Mutating a nanobody against a Desulfosporosinus youngiae protein

The target was the restriction endonuclease type II-like domain-containing protein from Desulfosporosinus youngiae, or possibly one domain of it: MVIFMNKIEEVFFNAYNIIEKTGETDISYNLESQVVVGIYKVDFVYGCCAIEIDGHEYHKTKEQREVDYKRERYLLRHGYTPIRFTGTEVFLDAKKCVLEMLELGESINIRDHTYWLACKEHGINTVWWSPMVDRSD

The starting binder was this nanobody, numbered sequentially along the chain: QVQLVESGGGLVQAGGSLRLSCGASGTDILVLNMGWYRQASGKQRELVASINFPGEIRYADSVKGRFTISRDNAKNTVYLQMNSLKPEDTAVYYCKARVLVDGTLGTYWGQGTQVTVSS

All structures and binding outcomes here were predicted by computer, and none came from an assay.

1. Flagging histidine in place of Arg58, in the binder's CDR2: it was predicted to bind far more loosely than the reference, meaning the best design so far, here the starting nanobody. Arg58 had hydrogen-bonded to target Asn17 and lain against target Glu20, forming a salt bridge with it. Histidine is shorter and mostly uncharged at neutral pH, so it probably could neither span those partners nor complement the glutamate. The mutant had no reliable bound structure to check this against.

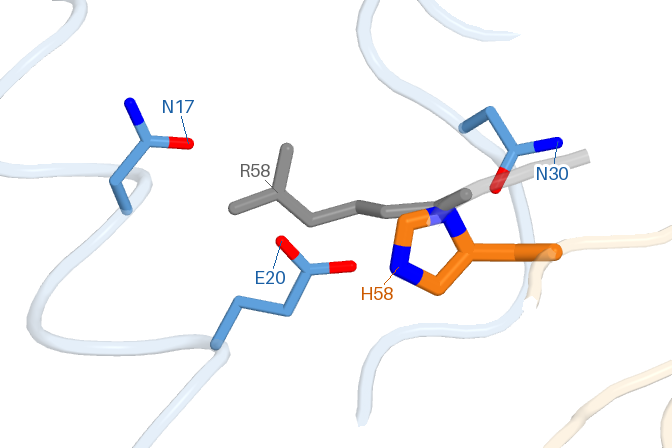
Histidine in place of binder Arg58, with the old side chain in gray, the new one in orange, and target Asn17, Glu20 and Asn30 in blue. In every panel, a dashed line is a polar contact in that particular model; the text goes by what most predictions agree on, which may be fewer bonds.

2. Following the mutation to isoleucine in place of Leu30, in CDR1, predicted binding was essentially unaltered, and the reference stayed. Leucine had rested against target His113, whereas isoleucine leaned on Leu117, a turn further along the same target helix. Elsewhere, binder Arg98 gained packing against target Ser28, and binder Trp109 against target Gly23, with no evident benefit. It looked like an even trade of one nonpolar contact for another.

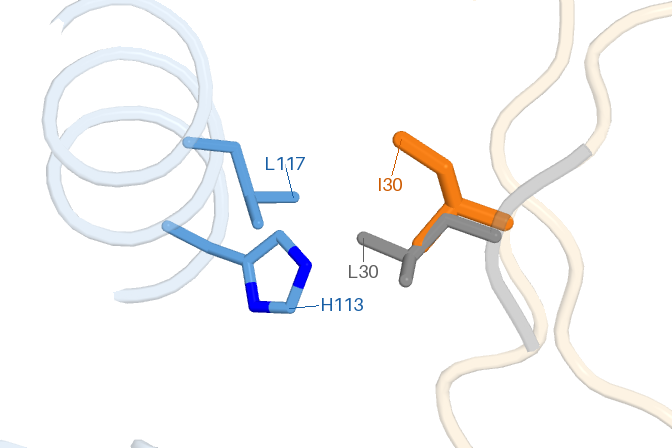
Isoleucine in place of binder Leu30, shown with target His113 and Leu117.

3. With phenylalanine introduced in place of Leu30, the binder's computed affinity held about steady, so leucine was retained. The aromatic ring sat against target His113, as the leucine had. The site evidently had room for a larger hydrophobic side chain, but the extra surface found no new partner, which may be why it earned nothing.

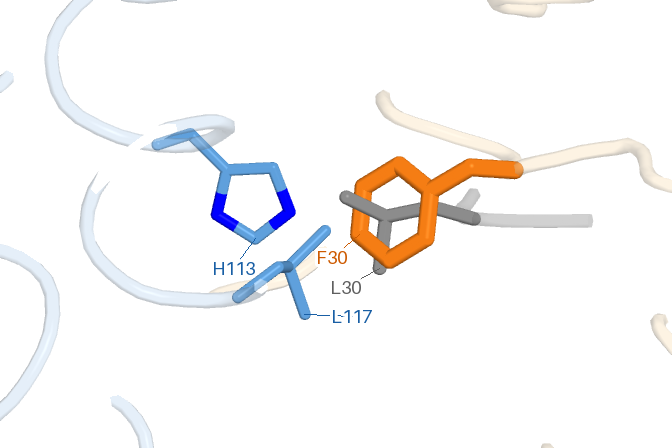
Phenylalanine in place of binder Leu30, shown with target His113 and Leu117.

4. The mutant with arginine in place of Pro54, in CDR2, was expected to bind less avidly than the reference. Proline had only grazed target Met132, so there was little direct contact to lose, and the mutant could not be placed on the target with confidence. My guess is that a long, charged side chain was a poor match for the nonpolar methionine, though the contacts did not settle the matter.

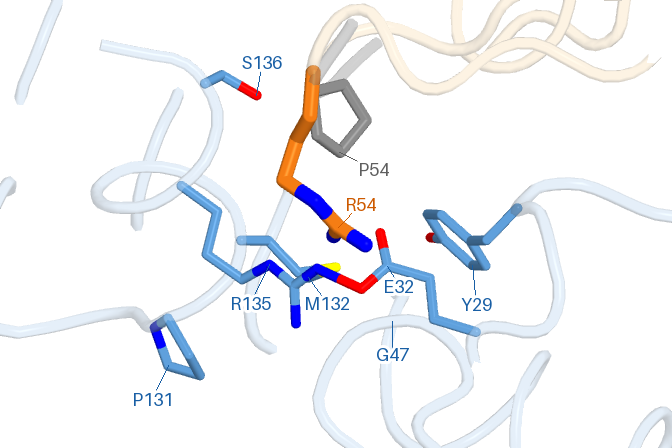
Arginine in place of binder Pro54, among target residues including Tyr29, Glu32, Met132 and Arg135.

5. The way I read the prediction, proline in place of Leu30 was a large loss for binding. Leucine had lain against target His113, and no dependable complex emerged for the mutant. Since isoleucine and phenylalanine had both been tolerated, I suspect the backbone. Proline restricts its geometry and removes an amide hydrogen, which could have distorted CDR1 and displaced neighbouring binder residues.

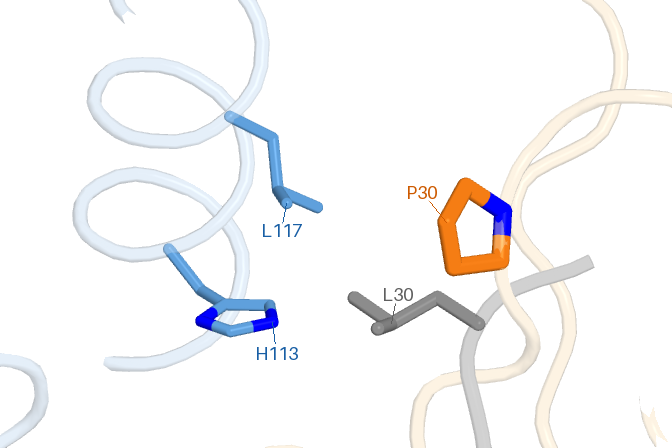
Proline in place of binder Leu30, shown with target His113 and Leu117.

6. Flagging histidine in place of Arg98, in CDR3: modelled binding was far looser than for the reference. Arg98 had packed against target Asp26, formed salt bridges with target Asp26 and Glu106, and hydrogen-bonded to target Ser28. Arginine suits such an acidic patch because its positively charged tip donates hydrogen bonds in several directions. The mutant's position on the target was uncertain, but a short, largely neutral ring was unlikely to sustain that network.

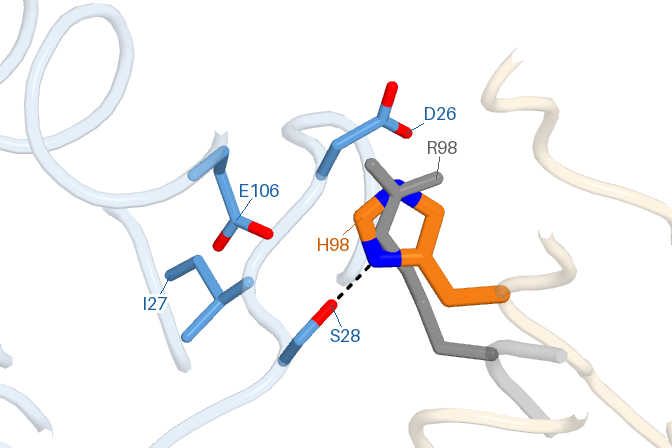
Histidine in place of binder Arg98, shown with target Asp26, Ile27, Ser28 and Glu106.

7. Following the mutation to glycine in place of Arg58, predicted binding was sharply reduced. Glycine has no side chain to take over the hydrogen bond to target Asn17 or the packing and salt bridge with target Glu20. It may also have made this part of CDR2 more flexible, although there was no trustworthy complex to inspect.

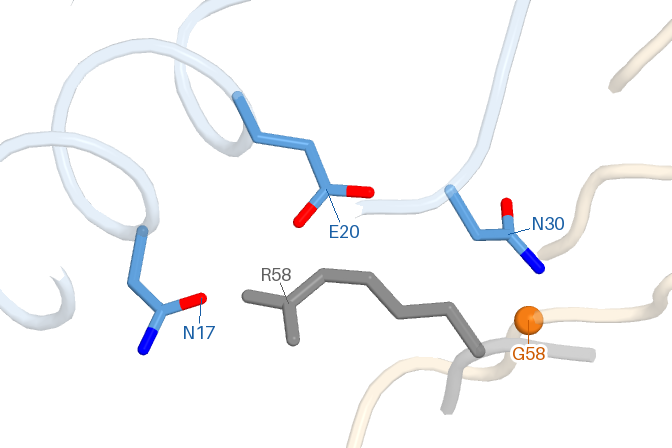
Glycine in place of binder Arg58, shown with target Asn17, Glu20 and Asn30.

8. With threonine introduced in place of Ile57, in CDR2, the computed affinity fell. Isoleucine had made only glancing contact with target Asn30, and the mutant gave no convincing binding mode, so the contacts did not explain the drop. Threonine keeps the branched shape but is smaller and polar, and it may have supported the binder's own loop less well.

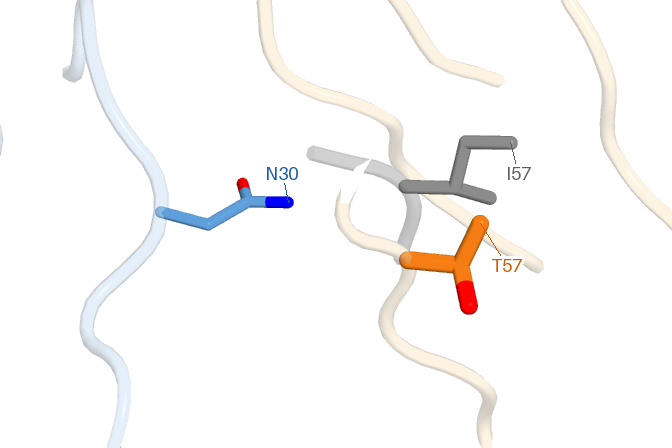
Threonine in place of binder Ile57, shown with target Asn30.

9. The mutant with serine in place of Arg58 was expected to bind much less avidly than the reference. Serine can form hydrogen bonds, but its hydroxyl sits close to the backbone, probably too far from arginine's partners, target Asn17 and Glu20. No reliable complex was obtained. I inferred that polarity alone could not stand in for reach and positive charge.

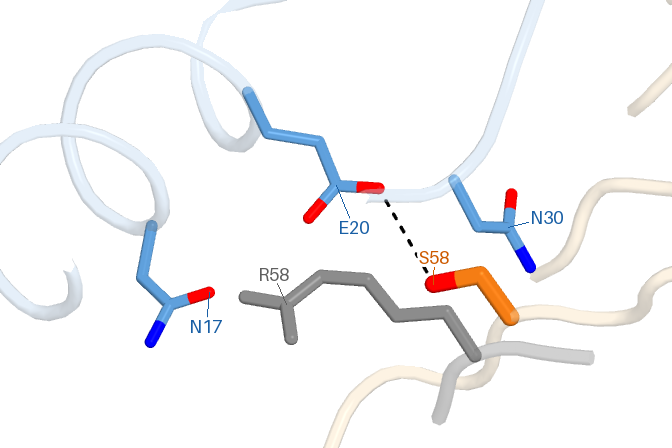
Serine in place of binder Arg58, shown with target Asn17, Glu20 and Asn30.

10. As I saw it, tyrosine in place of Arg58 was a predicted loss for binding, though a milder one than histidine, glycine or serine had been. Its long, flat side chain and terminal hydroxyl might have recovered some packing or hydrogen bonding near target Glu20 and Asn17, but its placement was too uncertain to say. Like those other replacements, it lacked arginine's dependable positive charge. The starting nanobody remained the reference.

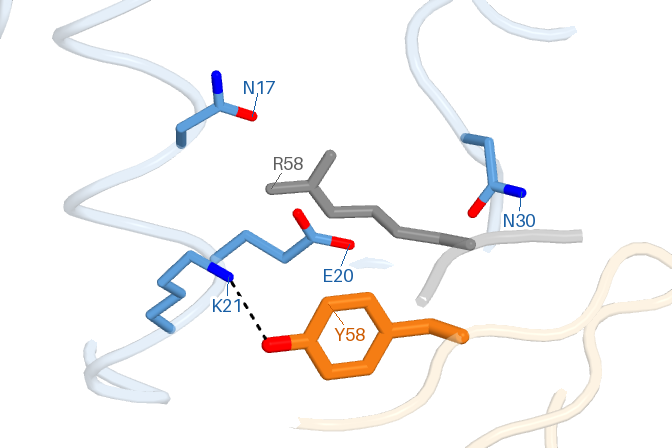
Tyrosine in place of binder Arg58, shown with target Asn17, Glu20, Lys21 and Asn30.

11. Flagging methionine in place of Leu32, in CDR1: it was predicted to bind more loosely than the reference. Leucine had nestled against both Ser28, in a target loop, and Ile110, in a target helix. Methionine is also hydrophobic, but it is unbranched and more flexible, so it may have filled that space less neatly. With no well-defined complex for the mutant, a preference for leucine's shape remained an inference.

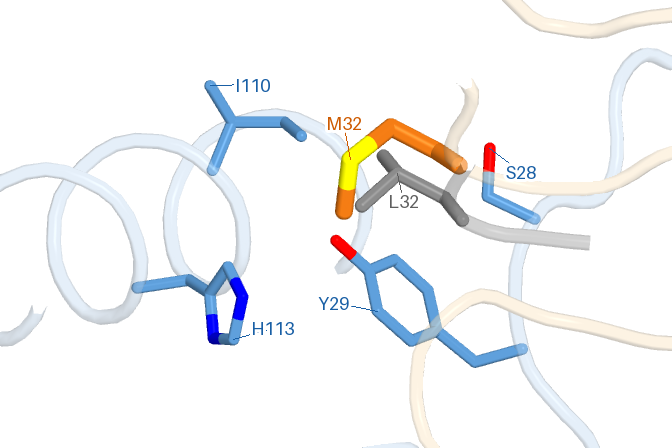
Methionine in place of binder Leu32, shown with target Ser28, Tyr29, Ile110 and His113.

12. Following the mutation to serine in place of Thr107, in CDR3, predicted binding was enhanced, and this design became the reference. Serine kept threonine's hydrogen bond to target Asp26 while shedding a methyl group. The new contacts appeared nearby, where binder Lys96 formed a salt bridge with that same aspartate and binder Trp109 settled against target Gly23. Removing the methyl plausibly let these neighbours approach the target loop. The Trp109 contact had also appeared in trial 2 without benefit, so I considered the salt bridge the likelier contributor.

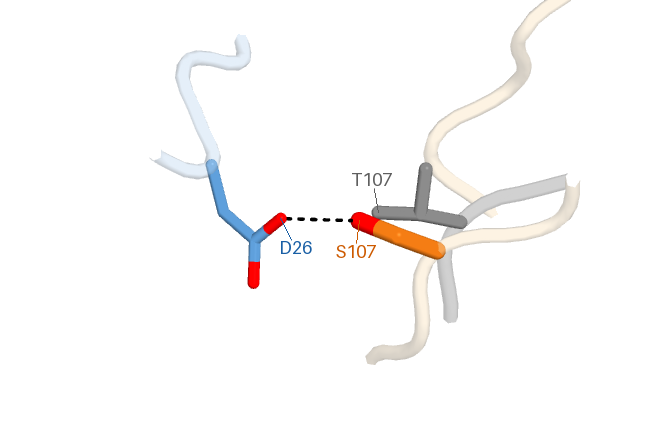
Serine in place of binder Thr107, shown with target Asp26.

13. With asparagine introduced in place of Leu30, the modelled affinity fell below that of the Ser107 reference. Leucine's packing against target His113 gave way to a faint brush with target Leu117. Binder Leu32 switched from target Ile110 to His113, while binder Glu56 gained a backbone hydrogen bond with target Asn30 and packing against target Glu32. These additions apparently did not compensate. Together with the isoleucine and phenylalanine results, this suggested that a small polar amide suited this helix face less well than a sizeable hydrophobic group.

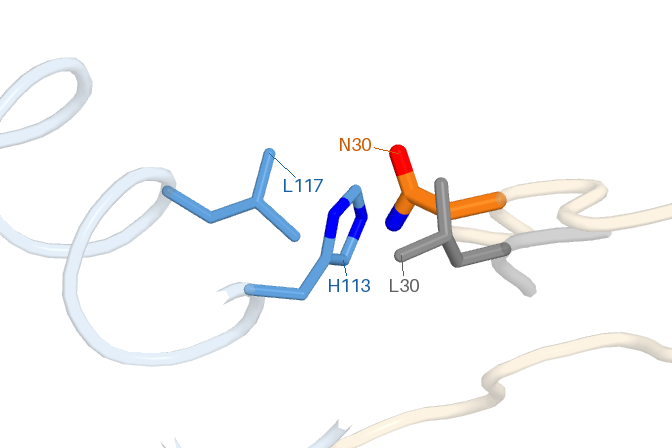
Asparagine in place of binder Leu30, shown with target His113 and Leu117.

14. The mutant with phenylalanine in place of Leu105, in CDR3, was expected to bind far less avidly than the reference. Leu105 had packed against target Ile110 in the starting design, but in this reference it only skimmed target Ser28 and Glu106. Such light contacts did not account for so large a loss, and the mutant could not be positioned reliably. A rigid, bulky ring may have crowded the interface or changed the shape of CDR3.

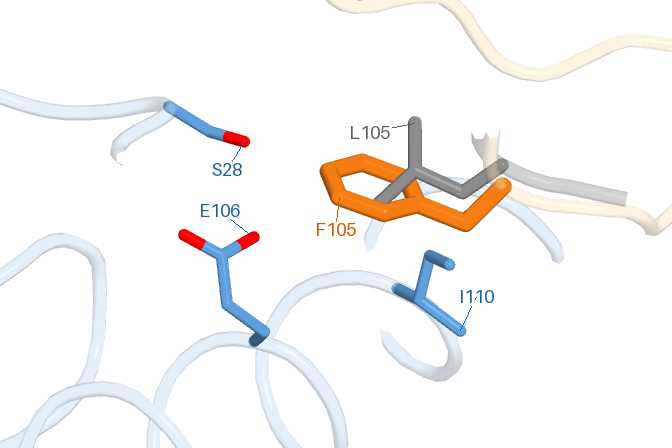
Phenylalanine in place of binder Leu105, shown with target Ser28, Glu106 and Ile110.

15. By my reading, phenylalanine in place of Pro54 was a predicted gain for binding, and it joined Ser107 in the new reference. Proline had by then been packing against target Met132 alone. Phenylalanine kept that contact and also reached target His113, Trp116 and Val133, a largely aromatic and nonpolar patch well suited to a phenyl ring. Binder Asn52 gained a hydrogen bond to target Asn30, and binder Arg98 added packing against target Ser28. Because arginine had fared worse at this position, albeit before Ser107 was present, covering the patch seemed a better explanation than simply removing proline.

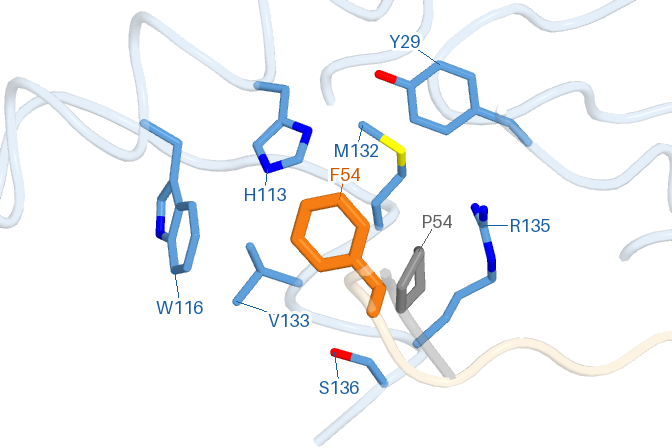
Phenylalanine in place of binder Pro54, among target residues including His113, Trp116, Met132 and Val133.

16. Flagging asparagine in place of Phe54: computed binding was far looser than for the reference, so phenylalanine stayed. Asparagine gave up target His113, Trp116, Met132 and Val133 and lay against target Arg135 and Ser136 instead. Binder Asn52 and Glu56 lost their contacts with target Asn30, and binder Leu32 came away from target Ile110. New hydrogen bonds linked binder Asn33 to target Ser28 and Asn30, and binder Ser50 to target Asn30. These polar gains apparently could not repay the lost hydrophobic packing.

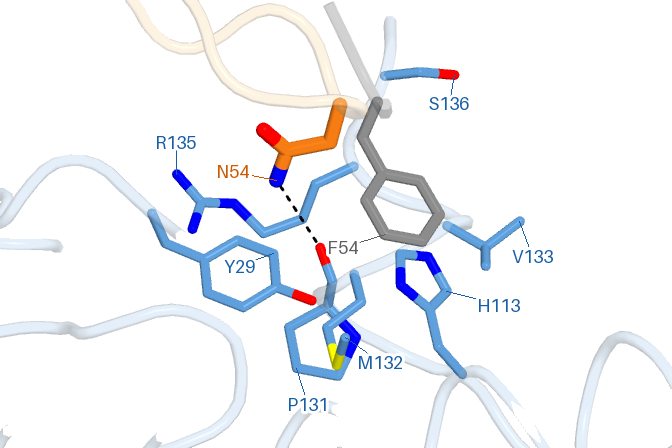
Asparagine in place of binder Phe54, among target residues including His113, Met132, Val133, Arg135 and Ser136.

The best design overall came from trial 15 and carried phenylalanine in place of Pro54 and serine in place of Thr107. It was predicted to bind far better than the starting nanobody, with moderate confidence in the modelled interface.

Its sequence was: QVQLVESGGGLVQAGGSLRLSCGASGTDILVLNMGWYRQASGKQRELVASINFFGEIRYADSVKGRFTISRDNAKNTVYLQMNSLKPEDTAVYYCKARVLVDGTLGSYWGQGTQVTVSS

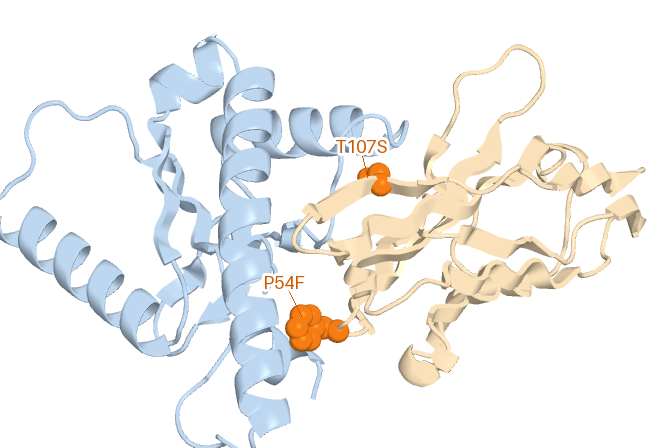
The whole final complex, with the target in pale blue, the binder in pale orange, and the binder's Phe54 and Ser107 side chains as orange spheres.

For anyone designing against this target, the predictions favored long, positively charged side chains facing its acidic residues. Binder Arg58 paired with target Glu20, and binder Arg98 with target Asp26 and Glu106, and every replacement tried at either position lowered predicted binding. Beside target Asp26, a small hydroxyl side chain at binder position 107 was preferred, possibly because it let binder Lys96 join in. Framework residues Tyr37 and Gln44 through Leu47 also lined the target from Glu20 to Gly23, although their importance was never tested.

On the nonpolar side, the predictions favored phenylalanine at binder position 54, covering target His113, Trp116, Met132 and Val133. They also favored keeping leucine at binder positions 32 and 105, while position 30 accepted leucine, isoleucine or phenylalanine about equally. The binder substitutions they argued against were arginine or asparagine at 54, proline or asparagine at 30, methionine at 32, threonine at 57 and phenylalanine at 105. Ile57 and Leu105 had hardly met the target when they were mutated, so light contact alone did not mark a position as safe to change.